The binder covered a surface of strands and adjoining loops on the ATP synthase epsilon chain from Eubacteriales. Much of this site lay near the target's N terminus, with further contributions from strands later in the chain, and it mixed hydrophobic side chains with acidic and basic ones. All structures and binding effects described here came from computation, and none was measured.

Target sequence: MSNTFTVNIISPGKEPFIAEVESLTTVLEDGEIEFQADHAAIIVSTIPTTTIIKSGEKRENFFTSSGIIYFKDNVLKFCCDAFERSSEIDVIRAENSKKRAEERIKKAVNIDIERAKRSLARANARLNTSNK

Starting nanobody (VHH) sequence: QVQLVESGGGLVQAGGSLRLSCAASGFSISTYNAHWYRQAPGKEREWVAAIDSSAGDTHYADSVKGRFTISRDNAKNTVYLQMNSLKPEDTAVYYCNVRDPRDIDGTKQYWGQGTQVTVSA

Here is the predicted structure of the unmutated complex.
Amino acid sequence: MSNTFTVNIISPGKEPFIAEVESLTTVLEDGEIEFQADHAAIIVSTIPTTTIIKSGEKRENFFTSSGIIYFKDNVLKFCCDAFERSSEIDVIRAENSKKRAEERIKKAVNIDIERAKRSLARANARLNTSNK
Amino acid sequence: QVQLVESGGGLVQAGGSLRLSCAASGFSISTYNAHWYRQAPGKEREWVAAIDSSAGDTHYADSVKGRFTISRDNAKNTVYLQMNSLKPEDTAVYYCNVRDPRDIDGTKQYWGQGTQVTVSA
């Protein structure tokens, strides 16, 4: 008997990812979390990372930005600012975003440095996901 | 054997409405996620709307949200797109697509041949 749950990964303006899966692994501010079928109801915030989805022998890796996971009644809704399947990632654009964020951190005033750090985290997560 | 056939396209004035249908044969759509896409001449195909197989949740591109409604009738094995408040920029060939939600790499899908929608100013 396969233990699956429904995953919806949603971001503004983008076609959602909708699937029945055996596990979803992602990262919260305080560490890694893995969801499986019939996980207790939970609402959590995520940070930019590689989100790993598995079903049977298949594995799909997604870049996911900061977002909210709501899991209830065997349905996981992952609402995030952006997500990309590893094959969709524009590596050149991500490298350029990383370089821009690094330069801003070197020159930063207080407000600019925090925005630059968030941009760097997203760029690094995209680059790490694209290597998988 | 397996077939998706779109219908209901045509010419309509801006502000008008059309209802597209996507009839499936050779399989049941009840277990599939369904999508509508569109492609204007010289442009890349863009996603328009989706409806989940399980919970019936609907999703829309920002450009059509509030104007378009996707629905399904599993008894008629048909997916619909109700298009209201049509604009000239909605002019495109509209394609129906279905996907098995158990296939997480997304390679197993079926496409219809498309139906033309033309919205005049």
């Amino acid at each position: 008997m396969s233990n699956t749950f429904t995953v919806n990964i949603i971001s503004p303006g983008k076609e959602p990812f909708i699937a029945e899966v055996e596990s979803l692994t992602t990262v919260l501010e305080d560490g890694e979390i893995e969801f499986q079928a019939d996980h207790a109801a939970i609402i959590v915030s995520t940070i930019p990372t590689t989100t790993i989805i598995k079903s049977g022998e298949k594995r799909e890796n997604f870049f996911t930005s900061s977002g909210i996971i709501y899991f209830k009644d065997n349905v996981l809704k992952f609402c995030c600012d952006a997500f990309e399947r590893s094959s969709e990632i524009d590596v050149i654009r991500a490298e350029n975003s990383k370089k821009r964020a690094e330069e801003r951190i070197k020159k930063a005033v207080n407000i600019d440095i925090e925005r630059a750090k968030r941009s760097l985290a997203r760029a690094n997560a995209r680059l790490n996901t694209s290597n998988k | 054997q397996v077939q998706l056939v779109e219908s209901g396209g045509g010419l309509v004035q801006a502000g008008g409405s059309l209802r597209l249908s996507c009839a499936a044969s050779g399989f049941s759509i009840s277990t599939y996620n369904a999508h509508w896409y569109r492609q204007a001449p010289g442009k890349e195909r863009e996603w328009v709307a989706a409806i989940d197989s399980s919970a019936g949740d609907t999703h829309y591109a920002d450009s059509v949200k509030g104007r378009f409604t996707i629905s399904r009738d599993n008894a008629k094995n048909t997916v619909y797109l109700q298009m209201n408040s049509l604009k000239p920029e909605d002019t495109a060939v509209y394609y129906c697509n279905v996907r098995d939600p158990r296939d997480i790499d997304g390679t197993k899908q079926y496409w219809g041949q498309g139906t033309q929608v033309t919205v005049s100013a």

Residues were numbered sequentially along each chain, not by an antibody scheme. In the starting model, the binder's framework residues Tyr37 and Trp47, together with Arg99 of CDR3, gathered around target Glu15. Binder Asn33 in CDR1 met target Ile18, while His59 in CDR2 rested on target Ile10 and Pro16. Further along CDR3, Pro101 formed a backbone hydrogen bond with target Glu20, and Ile104 lay against the target stretch from Ile53 to Glu60. Each variant was built on and compared with the best design so far, called the baseline.

Variant D52F with D105Y was predicted to lower affinity. In CDR2, Phe52 extended the original contact with target Ile18 to Asn8 and Pro16. In CDR3, Tyr105 exchanged a salt bridge with target Lys58 for a hydrogen bond to the backbone of target Arg59. Binder Asn33 also lost its hydrogen bond to the target Ile18 backbone. The polar losses may have outweighed the added packing, although the two mutations could not be separated here.

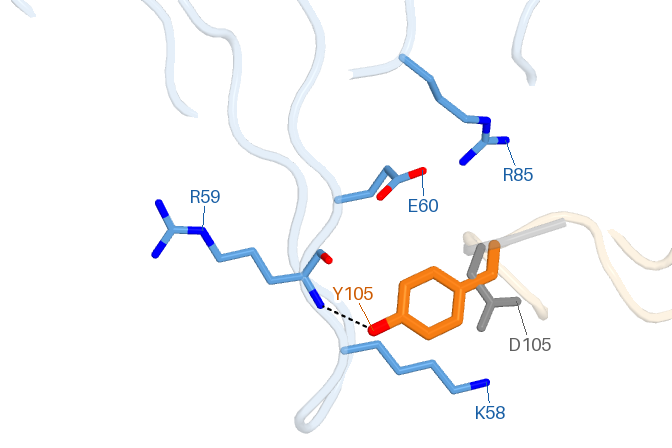
D105Y beside target Lys58, Arg59, Glu60 and Arg85, with the old side chain in gray, the new one in orange and target residues in blue. Only one of the repeated predictions is pictured each time, with dashes for its possible hydrogen bonds; only those that persist from model to model count as bonds in the text.

Under the P101R variant, interaction with the target was expected to be favoured. This CDR3 position kept its backbone hydrogen bond and packing with target Glu20, and arginine added a salt bridge to the same residue. Nearby, binder Ile104 reached target Phe17 and binder Thr107 gained a hydrogen bond to target Lys58, while binder Asp103 lost its salt bridge to that lysine. Both charge pairing and release from proline's backbone constraint may have helped. P101R entered the baseline.

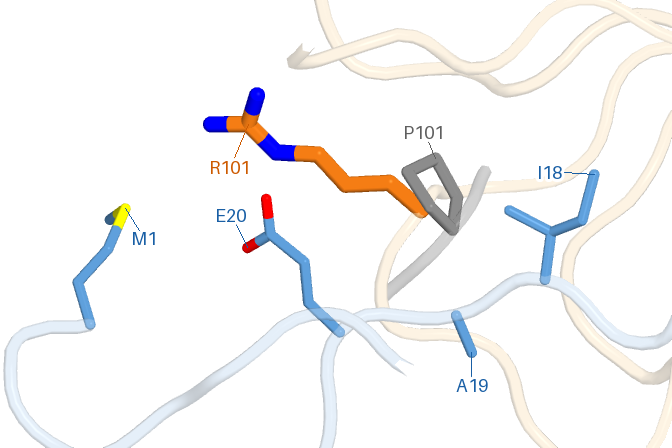
P101R with target Ile18, Ala19 and Glu20.

The computed summary for I104T was a large setback. Ile104 in CDR3 had nestled among target Phe17, Ile53, Lys54, Ser55 and Lys58 through Glu60, with its backbone hydrogen-bonded to target Arg85. The threonine variant could not be placed reliably on the target, so its contacts were unknown. A smaller, more polar side chain probably filled this site poorly.

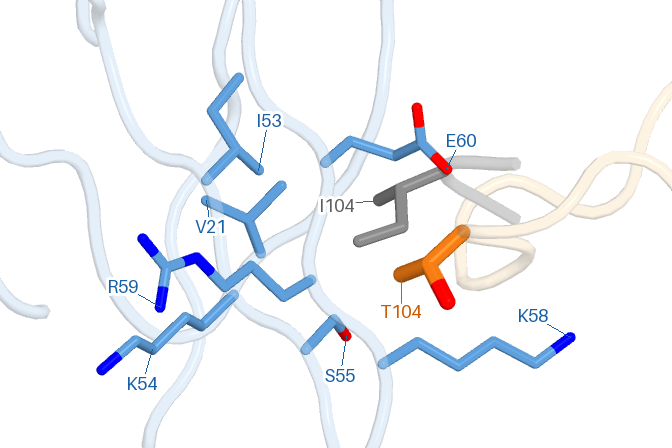
I104T laid onto the earlier design's pose, among target Val21, Ile53, Ser55, Lys58 and Glu60.

Variant D57F with T107S was modelled as affinity-enhancing. Asp57 in CDR2 had only grazed target Asn8 and Lys77, whereas Phe57 lay across target Asn8, Ile10, Pro16 and Ile18. Binder Ala50 also came against target Pro16, and binder His59 gained hydrogen bonds to the backbone of target Ser11 and Lys14. In CDR3, Ser107 preserved threonine's hydrogen bond to target Lys58. An aromatic ring covering a largely hydrophobic patch offered a plausible explanation, but neither mutation was tested alone in this step. Both were carried forward with P101R.

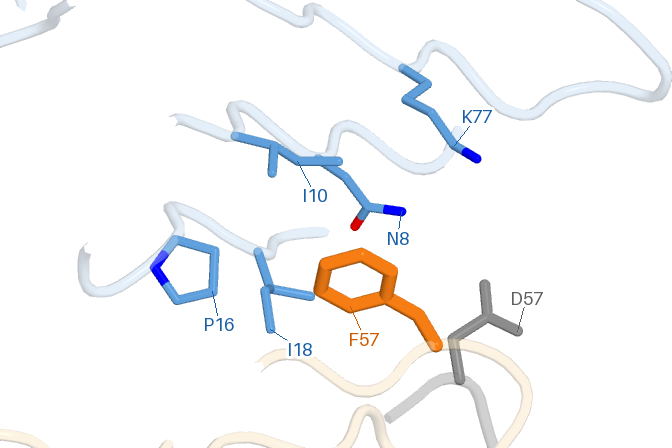
D57F with target Asn8, Ile10, Pro16, Ile18 and Lys77.

With I104N, predicted interaction was strongly disfavoured. Asn104 retained contact only with target Phe17, giving up the packing along the target's Ile53 to Glu60 stretch and the backbone hydrogen bond to Arg85. Asparagine is not much smaller than isoleucine but is far more polar, which suggested that this site depended on a nonpolar side chain.

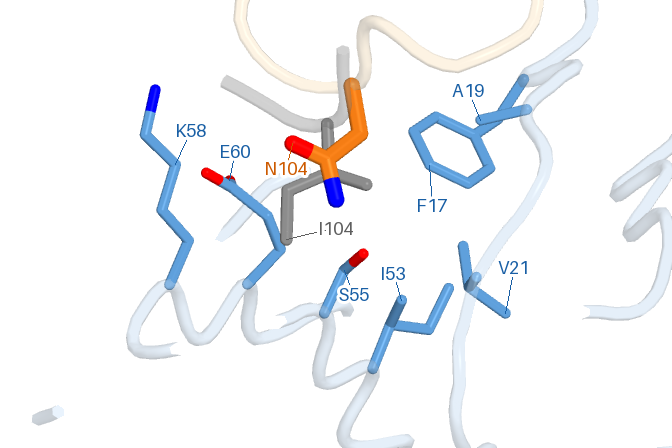
I104N among target Phe17, Ile53, Ser55, Lys58 and Glu60.

For F57R, the prediction amounted to a setback. Arg57 left the patch that phenylalanine had covered and leaned on target Val75 instead. Packing was also lost between binder Asn33, His35 and Ala50 and target Ile18, Glu15 and Pro16, respectively. The flexible, charged side chain appeared ill suited to the patch, with consequences that spread into CDR1.

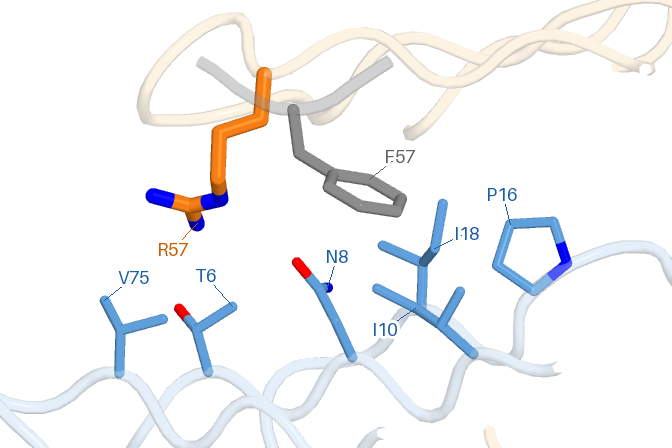
F57R with target Asn8, Ile10, Pro16, Ile18 and Val75.

Variant D105Y, this time alone, was computed to preserve affinity. Asp105 had paired with target Lys58 but also sat near the like charge of target Glu60. Tyr105 stayed against both residues and hydrogen-bonded to the target Arg59 backbone, while binder Ile104 lost contact with target Phe17 and binder Ser107 lost its bond to Lys58. Relief of repulsion and the new bond may have balanced these losses. The baseline was retained.

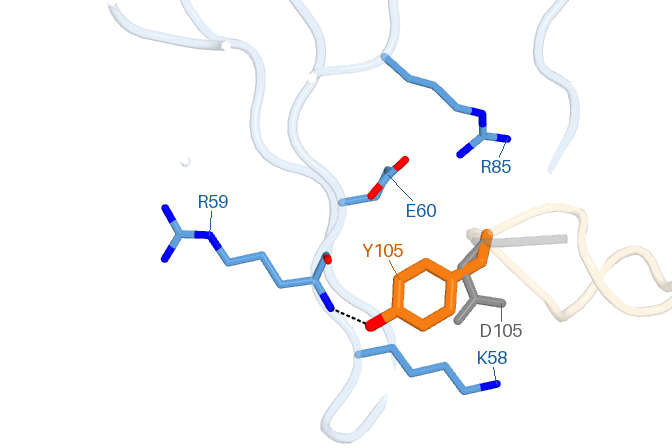
D105Y with target Lys58, Arg59, Glu60 and Arg85.

Under R101Y with D103Y, interaction was expected to be disfavoured. Tyr101 kept the backbone bond and packing with target Glu20 but could not form the salt bridge. Asp103, also in CDR3, had brushed target Ala19, and Tyr103 found no lasting partner. The bond from binder Ser107 to target Lys58 disappeared too. The rings seemed to add bulk without replacing the lost polar contacts, though the cost could not be assigned to either mutation.

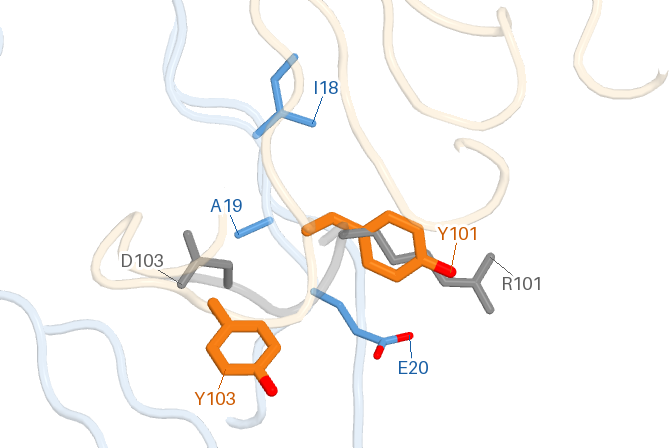
R101Y and D103Y with target Ile18, Ala19 and Glu20.

The modelled summary for N33S with H59L was a large setback. In the baseline, both binder side chains had combined packing with hydrogen bonds to the target backbone, Asn33 at Ile18 and His59 at Ser11 and Lys14. No dependable binding arrangement emerged for the variant. Serine may have been too short to reach, and leucine's side chain cannot form hydrogen bonds, but either mutation or both could have been responsible.

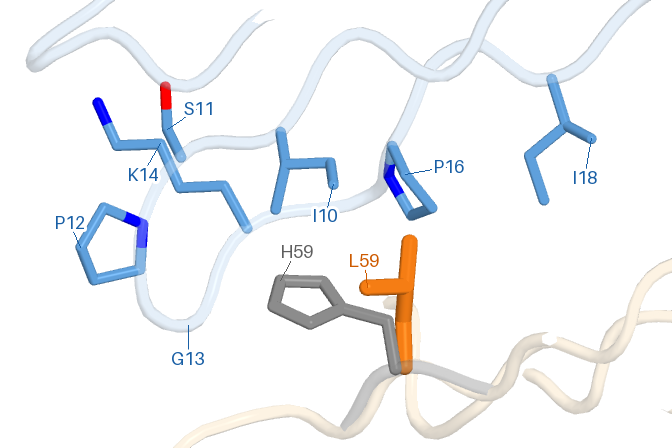
H59L laid onto the earlier design's pose, beside target Ile10, Ser11, Lys14 and Pro16.

Variant D52Y with F57L was predicted to be affinity-lowering. Tyr52 settled against target Ile18, which aspartate had scarcely reached, but Leu57 held no steady contact with the target. Binder Asn33, His35 and Ala50 lost the same packing as in F57R. That parallel suggested that hydrophobicity at position 57 was insufficient without the ring's reach and flat face, although Tyr52 may also have contributed.

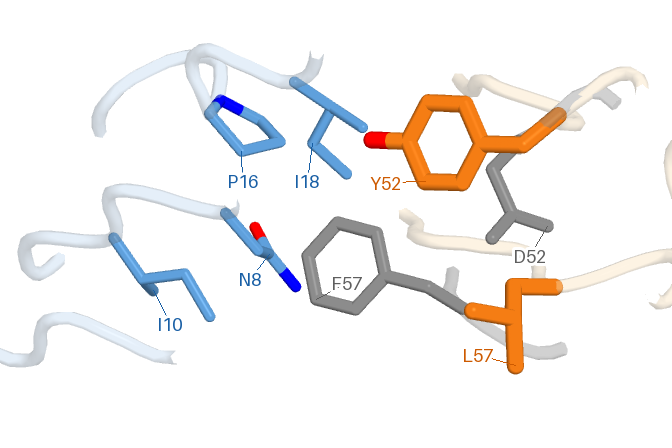
F57L and D52Y with target Asn8, Ile10, Pro16 and Ile18.

With I104Y, computed interaction was disfavoured, though less severely than with threonine or asparagine. Tyr104 kept much of the packing and the backbone bond to target Arg85, and added hydrogen bonds to the backbone of target Ser55, Lys58 and Arg59. However, it no longer touched target Ile53, and binder Ser107 lost its bond to Lys58. The extra hydrogen bonds apparently did not make up for isoleucine's compact hydrophobic fit.

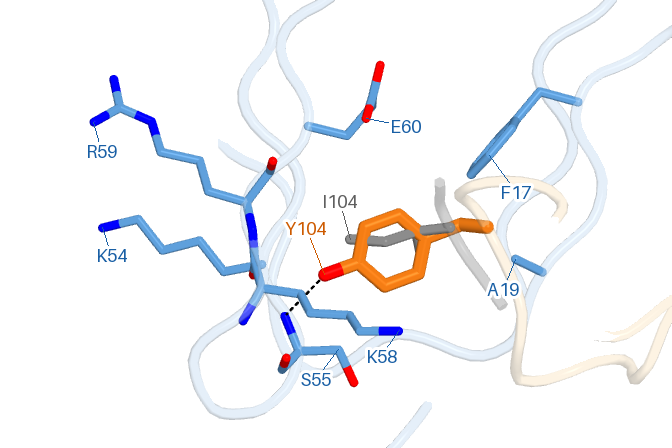
I104Y among target Phe17, Ser55, Lys58, Arg59 and Glu60.

For R102L, the predicted result was a neutral change. Arg102 in CDR3 had formed a salt bridge with target Glu20, whereas leucine only skimmed target Glu20 and Ser55. That bridge seemed to contribute little, perhaps because binder Arg101 already engaged the same carboxylate. Arg102 stayed in the baseline.

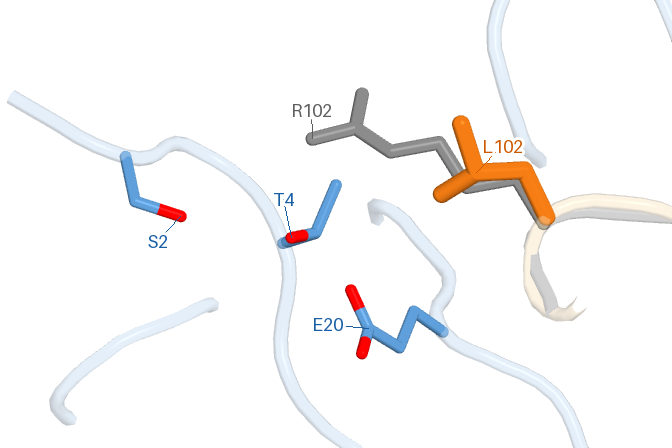
R102L with target Ser2, Thr4 and Glu20.

Variant F57N with D105N was modelled as affinity-lowering. Like the original aspartate, Asn57 made only glancing contact with target Asn8 and Lys77. Binder Asn33 and Ala50 lost packing, and binder His59 lost its bond to target Ser11. Asn105 remained against target Glu60 but gave up the salt bridge to target Lys58. Removal of the ring was the likelier cause, given the earlier results at both positions, but this pair did not isolate it.

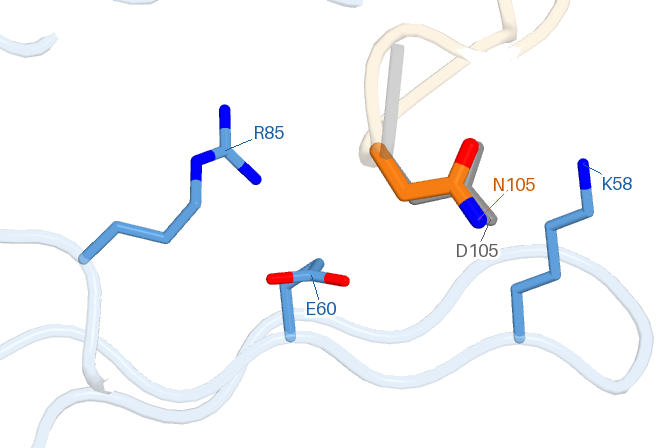
D105N with target Lys58, Glu60 and Arg85.

Under R101S with D103E, interaction was expected to be essentially unaffected. Ser101 kept the backbone bond with target Glu20 and replaced the salt bridge with a side-chain hydrogen bond. The longer Glu103 formed a salt bridge with target Lys58, and binder Ile104 gained contact with target Val21. These gains may have offset the loss of arginine, or serine may have sufficed by itself. Neither mutation was carried forward.

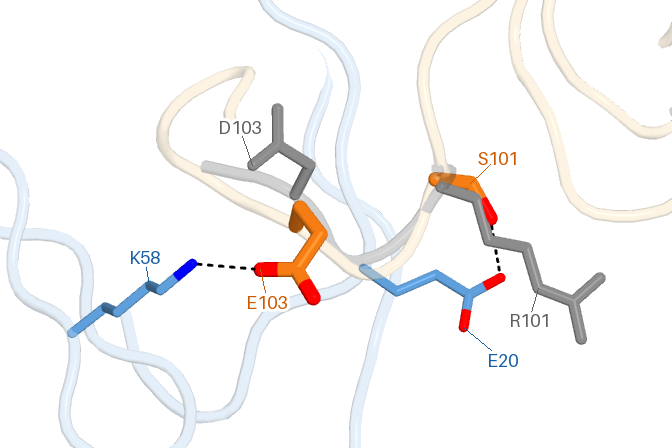
R101S and D103E with target Glu20 and Lys58.

The computed summary for R102T with D105E was a neutral change, leaving the baseline in place. Thr102 only brushed target Glu20 and Ser55, while Glu105 reproduced aspartate's attraction to target Lys58 and its proximity to target Glu60. The salt bridges from binder positions 101 and 102 to Glu20 both disappeared, as did the bond from binder Ser107 to Lys58. The contacts showed no clear compensation, suggesting that these interactions were dispensable here.

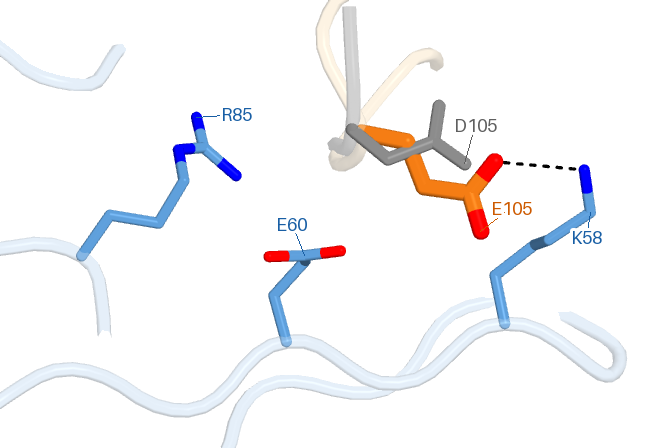
D105E with target Lys58, Glu60 and Arg85.

Variant D52G was predicted to be affinity-preserving. Asp52 had made only marginal contact with target Ile18, and glycine made none that persisted. The side chain therefore seemed to contribute little in this baseline, and the mutation was not adopted.

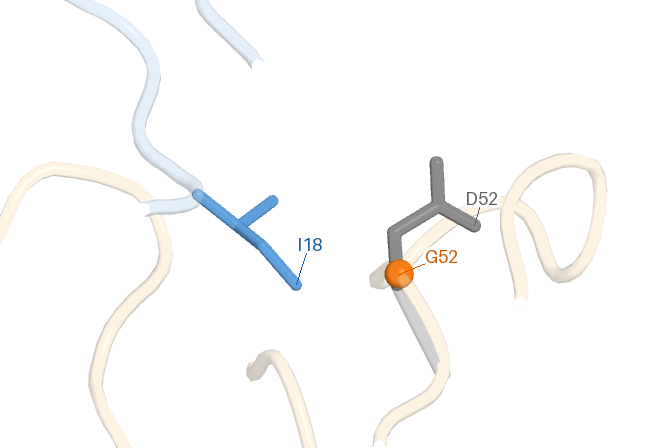
D52G beside target Ile18.

With R102K, modelled interaction was about the same, and the baseline was kept. Lysine preserved the positive charge but not the salt bridge, lying only at the fringe of target Glu20 and Ser55. Together with the leucine and threonine variants, this pointed to a tolerant position.

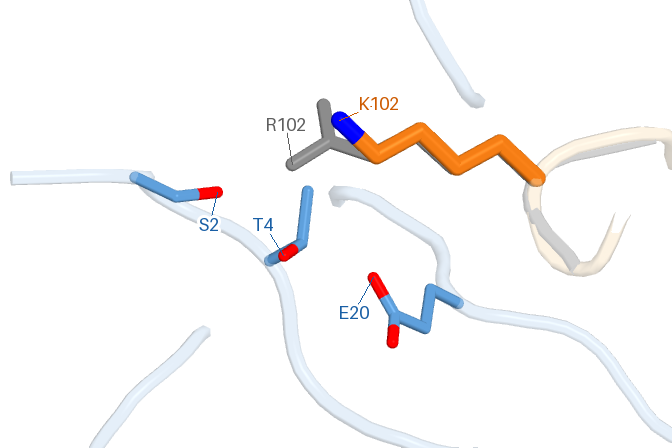
R102K with target Ser2, Thr4 and Glu20.

The best design overall carried D57F, P101R and T107S. It was predicted to bind far better than the starting nanobody, and its interface was modelled with confidence.

Final sequence: QVQLVESGGGLVQAGGSLRLSCAASGFSISTYNAHWYRQAPGKEREWVAAIDSSAGFTHYADSVKGRFTISRDNAKNTVYLQMNSLKPEDTAVYYCNVRDRRDIDGSKQYWGQGTQVTVSA

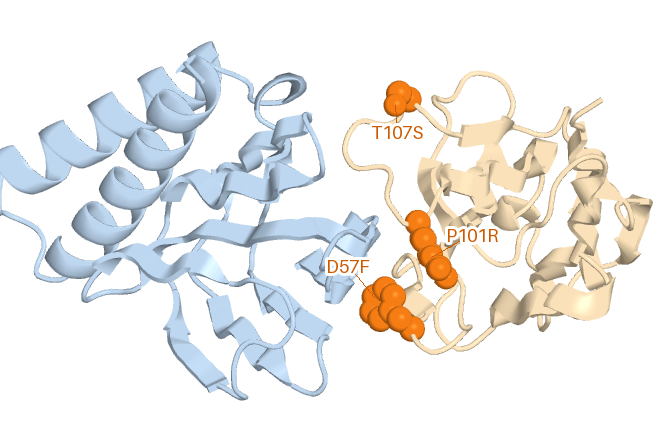
The whole final complex, with the target in pale blue, the binder in pale orange and the side chains that differ from the start as orange spheres.

Taken together, the predictions favoured a binder with hydrophobic anchors at positions 57 and 104. Position 57 did best with phenylalanine spread over target Ile10, Pro16 and Ile18, and designs with aspartate, asparagine, arginine or leucine there fared worse. Position 104 did best with isoleucine against target Phe17 and Ile53, where small polar residues were very costly and tyrosine was also unfavourable. The models also supported keeping binder Asn33 and His59, which hydrogen-bonded to the target backbone, although they were tested only as a pair. Binder Tyr37, Trp47 and Arg99 remained around target Glu15 but were never varied.

At binder position 101, the predictions favoured a side chain able to make a polar contact with target Glu20, either arginine or, alongside Glu103, serine. Paired tyrosines at 101 and 103 were best avoided. Binder positions 102 and 105 tolerated several chemistries, and position 52 tolerated glycine, whereas aromatic residues at 52 appeared only in double variants that fared worse. Overall, predicted affinity depended more on well-fitted anchors and the side chains bonded to the target's N-terminal backbone than on any one of the salt bridges tested.